A nanobody against a DUF4435 domain-containing protein

The target was a DUF4435 domain-containing protein from Eubacteriales, and the sequence used may represent just one domain of it. The binder was a nanobody of 114 residues.

Target sequence: MDSIRENRTKEDVVDEVRMMFSADIKGKLSIVLVEGSDDIRFMKIVMEENVACIESPYGKHGLEDLMNTDDPVIQRKEVIAVRDKDYMDLTQLPDRFFVYDGCCLETMILKDLEISESFHRENYKGTATKESYILGAMSQLAPYSILRRINEQENGEIAFQKCKFGHLIDGETLKIEDLFDKVGQADKLQTCVEEAKSIVEENELWNITNGHDLCTYLGTVSNLGKNRLGEEGVRNILFGMYRKNDFKKTKLYDTLLQYQTRNGLKFVSE

Starting nanobody: QVQLVESGGGLVQAEGSLRLSCLVSGDVSNIIYMGWYRQAPGKQREFVARINMYGGTKYADSVRGRFTISKDNSKKTLYLQMGSLQPEDTAVYYCRLLDPGDYWGQGTQVTVSS

This is the structural model for those sequences.
Amino acid sequence: MDSIRENRTKEDVVDEVRMMFSADIKGKLSIVLVEGSDDIRFMKIVMEENVACIESPYGKHGLEDLMNTDDPVIQRKEVIAVRDKDYMDLTQLPDRFFVYDGCCLETMILKDLEISESFHRENYKGTATKESYILGAMSQLAPYSILRRINEQENGEIAFQKCKFGHLIDGETLKIEDLFDKVGQADKLQTCVEEAKSIVEENELWNITNGHDLCTYLGTVSNLGKNRLGEEGVRNILFGMYRKNDFKKTKLYDTLLQYQTRNGLKFVSE
Amino acid sequence: QVQLVESGGGLVQAEGSLRLSCLVSGDVSNIIYMGWYRQAPGKQREFVARINMYGGTKYADSVRGRFTISKDNSKKTLYLQMGSLQPEDTAVYYCRLLDPGDYWGQGTQVTVSS
Repeated sequence: MDSIRENRTKEDVVDEVRMMFSADIKGKLSIVLVEGSDDIRFMKIVMEENVACIESPYGKHGLEDLMNTDDPVIQRKEVIAVRDKDYMDLTQLPDRFFVYDGCCLETMILKDLEISESFHRENYKGTATKESYILGAMSQLAPYSILRRINEQENGEIAFQKCKFGHLIDGETLKIEDLFDKVGQADKLQTCVEEAKSIVEENELWNITNGHDLCTYLGTVSNLGKNRLGEEGVRNILFGMYRKNDFKKTKLYDTLLQYQTRNGLKFVSE
Repeated sequence: QVQLVESGGGLVQAEGSLRLSCLVSGDVSNIIYMGWYRQAPGKQREFVARINMYGGTKYADSVRGRFTISKDNSKKTLYLQMGSLQPEDTAVYYCRLLDPGDYWGQGTQVTVSS
């Protein structure tokens, strides 16, 4: 895996990719461009050794801009992007872009029953069962997930990354009104609650629930009496559990396998 | 600590109606969803109807249009209004609560005679 560099430009990443292919004497290099450092950690678990994973500048907007660069080195079939789905219509997914199952990386991992049940057994301190605790978390977050979707669709400026809401979880109950107040969006609560009525299938919740929010909820409820977990602590536990064989069960794996087979490439093991 | 008590079951003639109730007691902080399931003799428990914490409902195909789920948050009670009952609806009906705990009631027998 290549180094992560702050304040890198698109051109810096293009130059890095060019240098890597120039050094690839055996012609076996494949490259995965990703949004952030957590994605790089994940790719080290699931990708083959010939795959270099490189963080794009400026998050997902930078990733899209990078992949659209009019440079032959970026336009190679050996260069792909893996990103969060977020709230995107998958029929609009550009060529050589791939998405995690569900809303994002963390939801893909937790959707695996063995992983989610192991996390529950080892860490979860609430009363919800191993079969229902994530459904409970996602259900309570649903209005906030809708707010995130609306904000993204309207190019809003709500600072979700600045909102630490763990203290608004009492036992296993999220104080959703206080959360909306905290982000200055109390006037949108009723609209988001009304829209949440239409979310009657569990899979819809997996597709809209932000991974940072889910991890914040789970960390807050987990180990409250002995060891407190933050969002990052939950993510560390999940990455510690996840294996290549778990990845083979995902839709992302299937799509990568199809792409590599069609193009004679190597990203993932069969 | 959380208890679910079903009532309203009984014997009814085909095409008749019954209303089931499920009273929730104990320390319930936030009801995520509630639902009804049923189990006929020798069969697996099956989903009947569900209401999420925001009021959205889902029904099994076999009961859509005949059954109506509702809740009264102030009374902590879940209801199932069953109309146009058929012998195939004969089962023990169970109330389920997710708060984030997962709780089941003892069940109430519904018998539909032809």

Residues are numbered sequentially along each chain, without an antibody numbering scheme. The site on the target took in a helical stretch from L135 to P143, the loop residues just before it, E172 on another loop, and a run of helix and loop from V193 to E202. All three of the nanobody's binding loops, CDR1, CDR2 and CDR3, faced this surface.

Every structure and binding effect described here was computed, with none measured in a laboratory. Each candidate carried mutations in the nanobody and was compared with the parent, meaning the best design up to that point.

1. The first candidate carried Y54→R in CDR2, and it was predicted to bind far more weakly. In the parent, this tyrosine lay against the target's P143, V193, A196 and K197 and hydrogen-bonded to the backbone of S139 and Q140. With arginine, no reliable bound arrangement emerged. A flexible, charged side chain was probably a poor substitute for a flat ring that could cover a largely nonpolar surface while presenting a hydroxyl to the backbone.

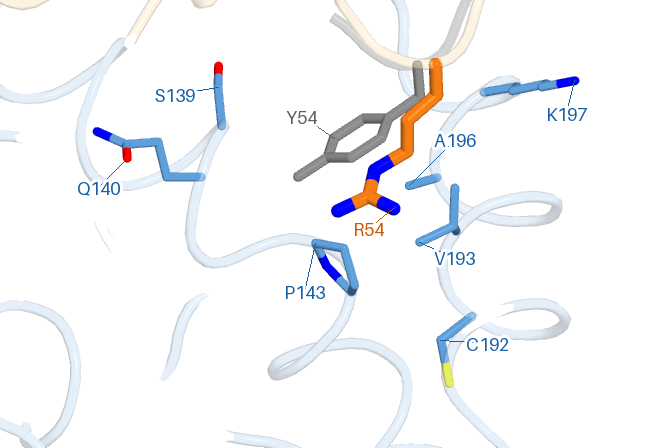
Y54→R laid onto the parent's pose near target S139, Q140, P143 and K197, with the old side chain in gray, the new one in orange and target residues in blue. Dashes in these pictures mark polar contacts in a single prediction; the discussion ignores those that don't recur across predictions.

2. Y54→M in CDR2, together with G101→V in CDR3, gave a large predicted loss. The complex could not be modelled with confidence. Methionine kept hydrophobic character at 54 but offered neither a ring nor a hydroxyl, while the glycine had only grazed the target's T127 and A128. Removing the tyrosine was the likelier cause, although valine may have contributed.

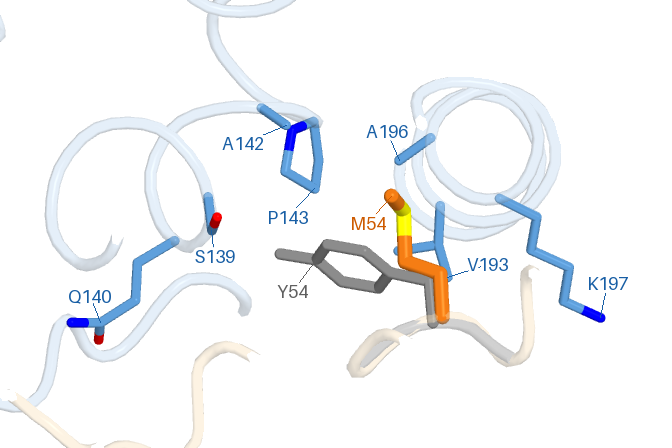
Y54→M superimposed on the parent's pose, with target S139, Q140, P143 and A196.

3. K58→L in CDR2 was paired with D99→S in CDR3, and the candidate came out ahead in the prediction. The lysine had formed a salt bridge with the target's E201, whereas leucine rested against neighbouring V200. The aspartate had only brushed T127, and serine made no consistent contact. An exposed salt bridge often earns little because water competes for both charges, so a nonpolar contact may have been the better bargain. Removing the charge at 99 could also have helped. Both mutations passed into the new parent.

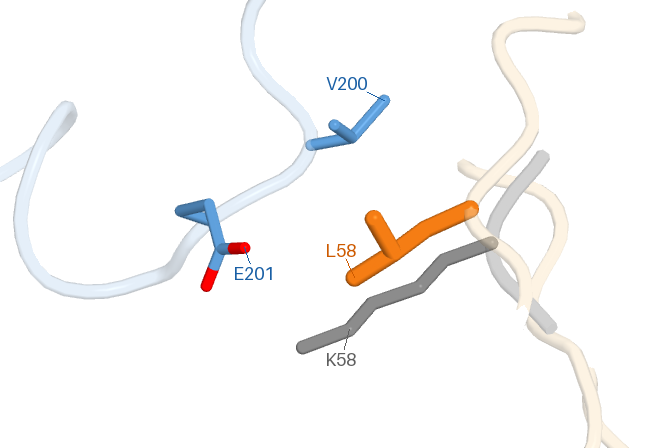
K58→L beside target V200 and E201.

4. With Y54→I alone, predicted affinity fell sharply. No dependable pose replaced the one in which tyrosine had reached the target's S139 and Q140. Isoleucine is hydrophobic, but it is shorter, branches close to the backbone and has no side-chain hydrogen bond to give. This suggested that the site needed shape and reach as well as a greasy surface.

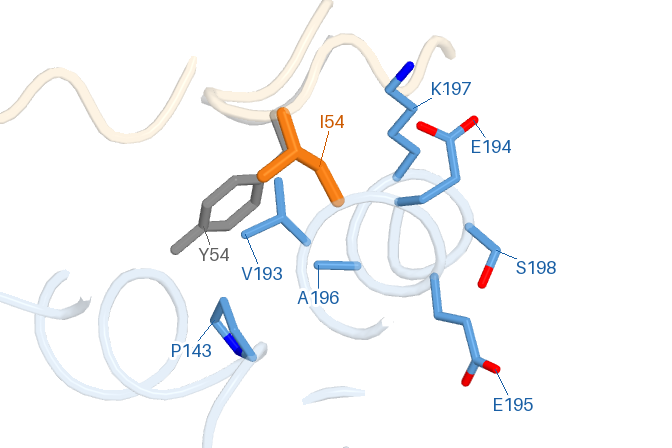
Y54→I placed on the parent's pose, near target P143, V193, A196 and K197.

5. The next candidate combined R50→V and Y54→N, both in CDR2, and finished far behind in the prediction. The arginine had hydrogen-bonded to the backbone of the target's V200, which a valine side chain cannot do. Asparagine could donate a hydrogen bond, but was probably too small to span the tyrosine's surface. Without a trustworthy pose, the loss could not be divided between them.

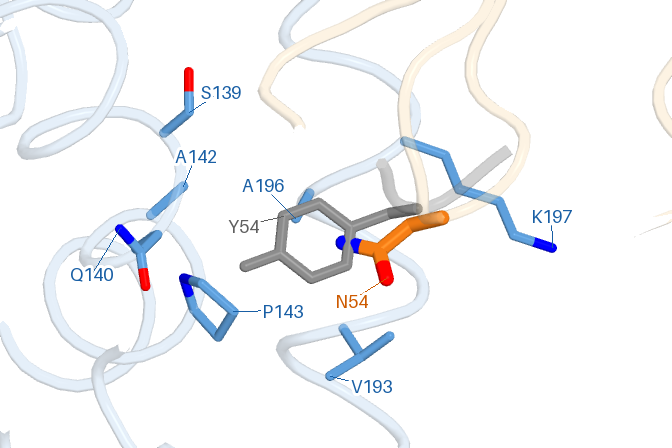
Y54→N overlaid on the parent's pose, with target S139, Q140, P143 and K197.

6. M53→R, in CDR2, was predicted to strengthen binding. Methionine had lain against the target's S139 and Q140, and arginine kept only the S139 contact. The contacts therefore did not explain the gain, though a long side chain with a water-friendly tip may have suited these polar neighbours. R53 was carried forward.

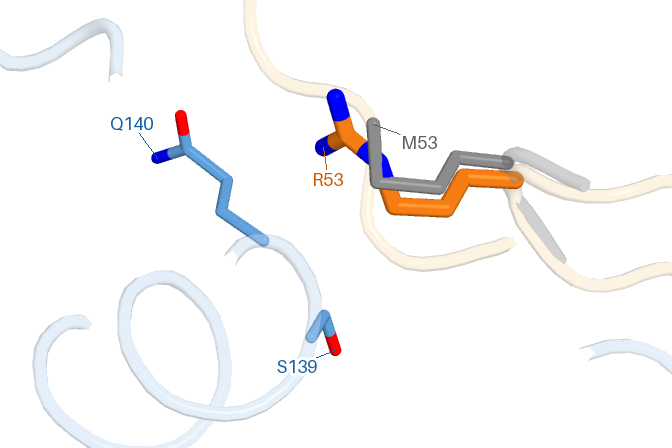
M53→R next to target S139 and Q140.

7. Two CDR3 mutations, P100→N and G101→E, together produced a predicted gain. Proline had sat against the target's A128, with its backbone hydrogen-bonded to T129 and S132. Asparagine preserved all of that, added hydrogen bonds to T127 and E172, and also leaned on T127. Glutamate at 101, like the glycine before it, made only glancing contact. In CDR1, the nanobody's N30 shifted from the target's T173 to Q140, and its Y33 came to rest on E202. The new amide, able both to donate and to accept hydrogen bonds, offered a plausible explanation, but it was never tested alone. This candidate became the parent.

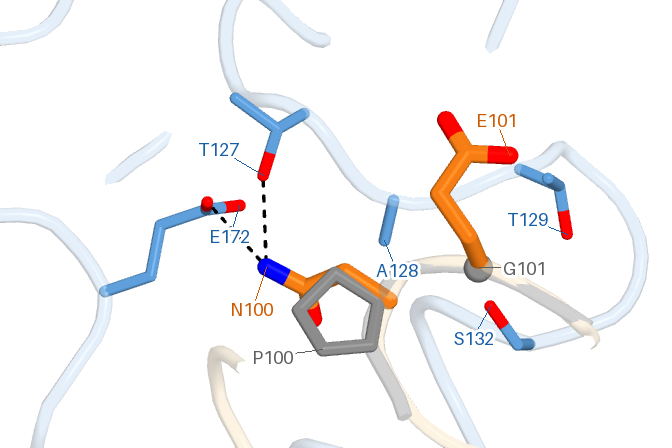
P100→N and G101→E with target T127, A128, T129, S132 and E172.

8. S29→G, in CDR1, left predicted binding about the same. Neither residue made lasting contact with the target. The nanobody's N30 exchanged its hydrogen bond to Q140 for bonds to T173 and the E172 backbone, its N100 lost the bonds to T127 and E172, and its E101 settled against T129. These polar contacts apparently could rearrange at little net cost. The parent was kept.

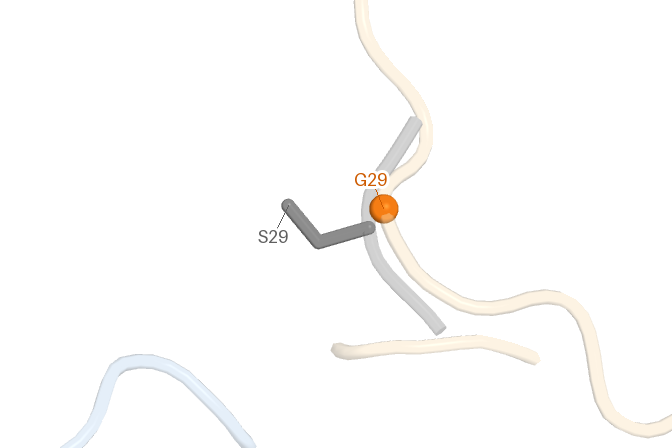
S29→G, with no target residue close enough to be drawn.

9. R53→K and Y54→D, side by side in CDR2, were predicted to weaken binding greatly. No convincing complex was found. Lysine retained the positive charge and much of the length of the arginine that had touched the target's S139. Aspartate was the more drastic change, putting a short, charged group where a ring had covered P143 and A196, and it was the more probable culprit.

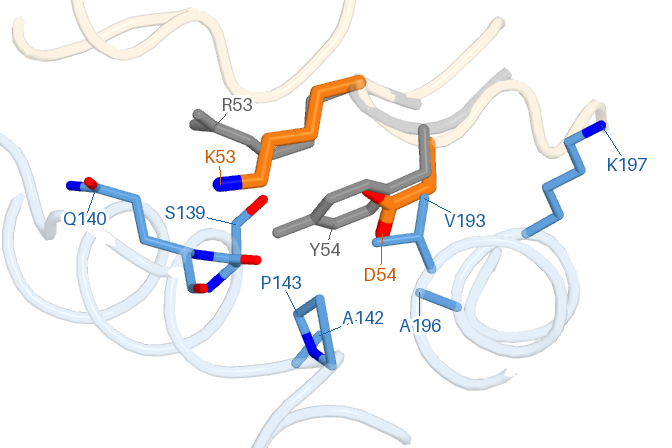
Y54→D and R53→K laid onto the parent's pose, near target S139, Q140, P143 and K197.

10. For N52→T in CDR2 with S99→F in CDR3, the predicted loss was large. Asparagine had hydrogen-bonded to the backbone of the target's A196, K197 and I199, while threonine merely skimmed I199 and V200. The backbone of S99, which in this parent bonded to S132, lost that bond with phenylalanine. The nanobody's Y54 also let go of S139, and its N100 of E172, although R53 gained contact with Q140. Threonine was probably too short to replace the amide, and the bulky ring may have displaced CDR3. Either could have driven the result.

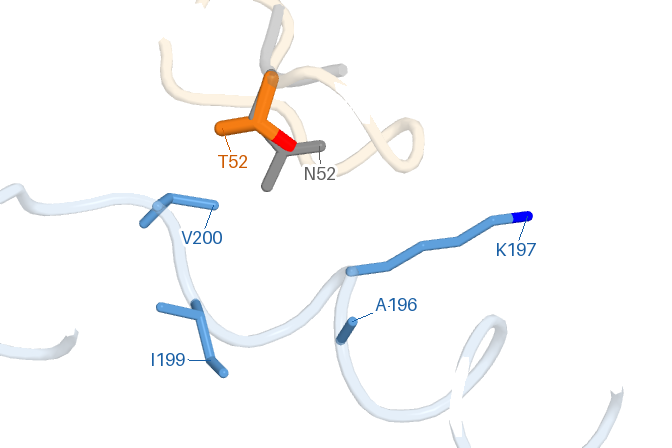
N52→T beside target A196, K197, I199 and V200.

11. A candidate with N30→V in CDR1 and R50→G in CDR2 was predicted to bind much more weakly. Valine still lay against the target's G136 and Q140 and also reached E172, but could not keep the hydrogen bond to Q140. Glycine gave up both the arginine's bond to the V200 backbone and the salt bridge it made with E201 in this parent. The nanobody's Y33 also slipped off E202. Losing the arginine looked the more damaging change, though the pairing left that uncertain.

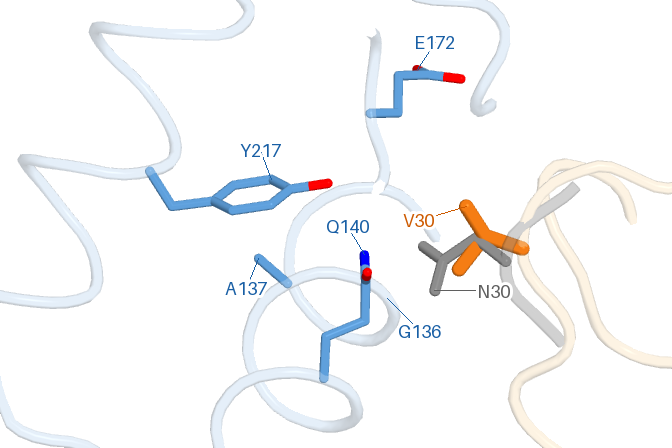
N30→V with target G136, Q140 and E172.

12. Y54→D in CDR2, now with E101→Q in CDR3, sent predicted affinity steeply down. The nanobody could not be placed reliably on the target. Glutamate had been only in marginal contact with T127 and T129, and glutamine is similar in size. Suspicion again fell on aspartate, which normally cannot donate a hydrogen bond to a backbone carbonyl and is costly to bury.

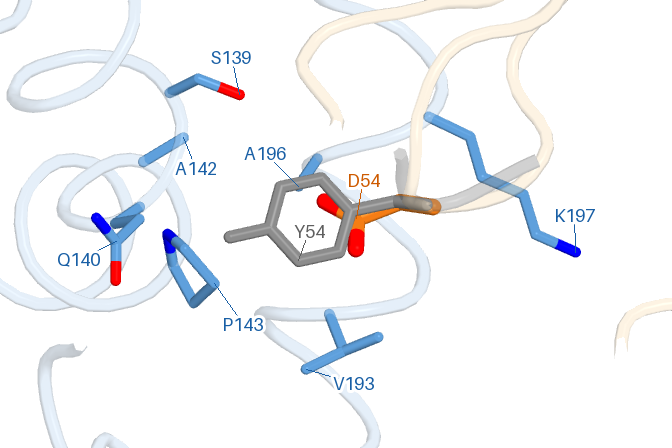
Y54→D superimposed on the parent's pose, among target S139, Q140, P143 and A196.

13. N30→D, alone in CDR1, was predicted to weaken binding severely. Asparagine had nestled against the target's G136 and Q140 and hydrogen-bonded to the latter, while aspartate bonded only to T173. The nanobody's N100 lost its bonds to T127 and E172, and its R53 gained one to S139. Candidate 8 had tolerated similar hydrogen-bond losses, so those alone were an unlikely explanation. The lost packing, or a new negative charge near the target's E172, may have mattered more.

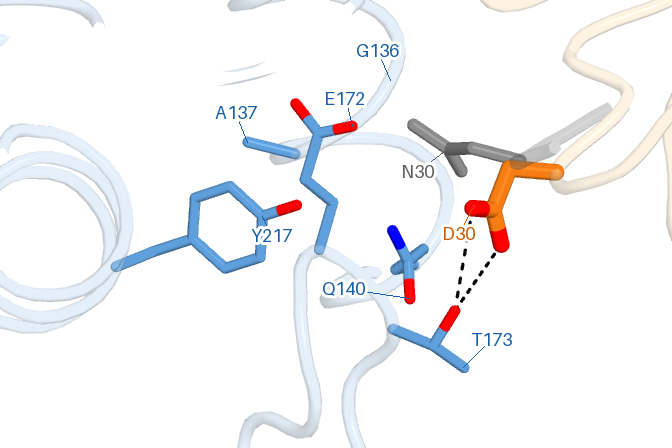
N30→D near target G136, Q140, E172 and T173.

14. G56→Y and L58→R, both in CDR2, came out far behind in the prediction. Glycine had sat just within reach of the target's K197 and V200, and leucine had rested on V200. No credible pose remained. Tyrosine may have crowded the interface or strained a turn that relied on glycine, while arginine replaced a nonpolar contact with a charge. Their effects could not be separated.

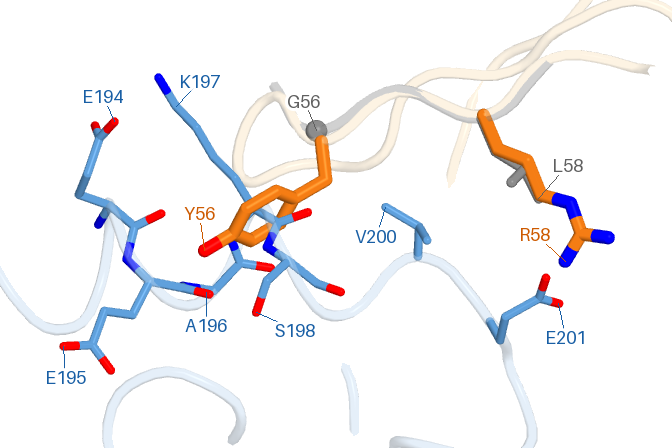
G56→Y and L58→R placed on the parent's pose, with target K197, V200 and E201.

15. R50→Q with G56→A, again in CDR2, brought a large predicted loss. The bound arrangement was once more uncertain. Glutamine, shorter and neutral, could not reproduce the arginine's salt bridge with the target's E201 and might not have reached the V200 backbone. Even alanine's methyl group may have been unwelcome near K197 and V200, but neither mutation was tried alone.

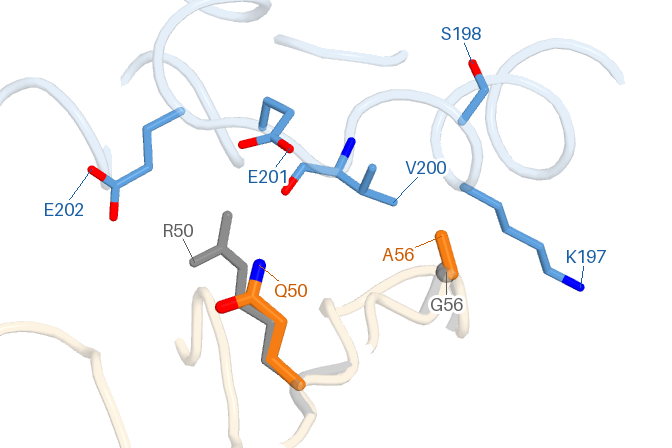
R50→Q and G56→A overlaid on the parent's pose, near target K197, V200, E201 and E202.

The best design overall was candidate 7, carrying M53→R, K58→L, D99→S, P100→N and G101→E. It was predicted to bind far more tightly than the starting nanobody, and its interface was modelled with confidence.

Final nanobody: QVQLVESGGGLVQAEGSLRLSCLVSGDVSNIIYMGWYRQAPGKQREFVARINRYGGTLYADSVRGRFTISKDNSKKTLYLQMGSLQPEDTAVYYCRLLSNEDYWGQGTQVTVSS

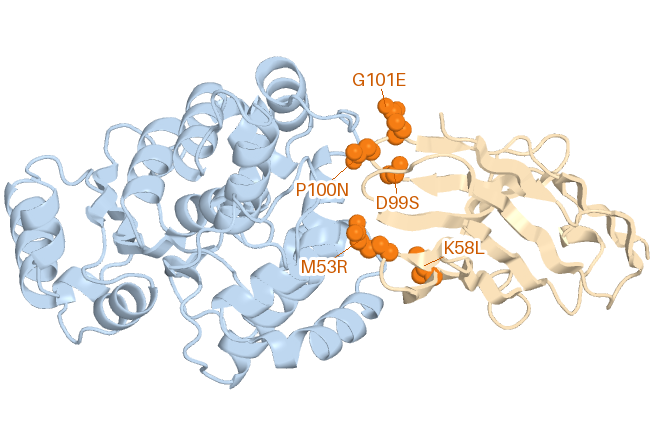
The whole final complex, with the target in pale blue, the nanobody in pale orange and side chains that differ from the start as orange spheres.

The predictions favored an interface built around the nanobody's CDR2. The clearest preference was for Y54, with its ring against the target's P143, A196 and K197 and its hydroxyl within reach of the S139 and Q140 backbone. Every replacement fared badly, though no other aromatic residue was tried. Arginine was preferred to methionine at 53. On evidence from paired mutations, the predictions also favored a long, positive R50 for the target's V200 backbone and E201, an amide at 52 for the backbone of A196, K197 and I199, glycine at 56, and leucine at 58 against V200.

In the other loops, they favored a neutral amide at 30 beside the target's G136 and Q140, and a CDR3 with small S99 and polar N100, accompanied by E101, lying along the target's T127 to S132. The changes to avoid were a non-aromatic residue at 54 and a negative charge at 30 and, less certainly, shorter side chains at 50 or 52 and added bulk at 56 or 99.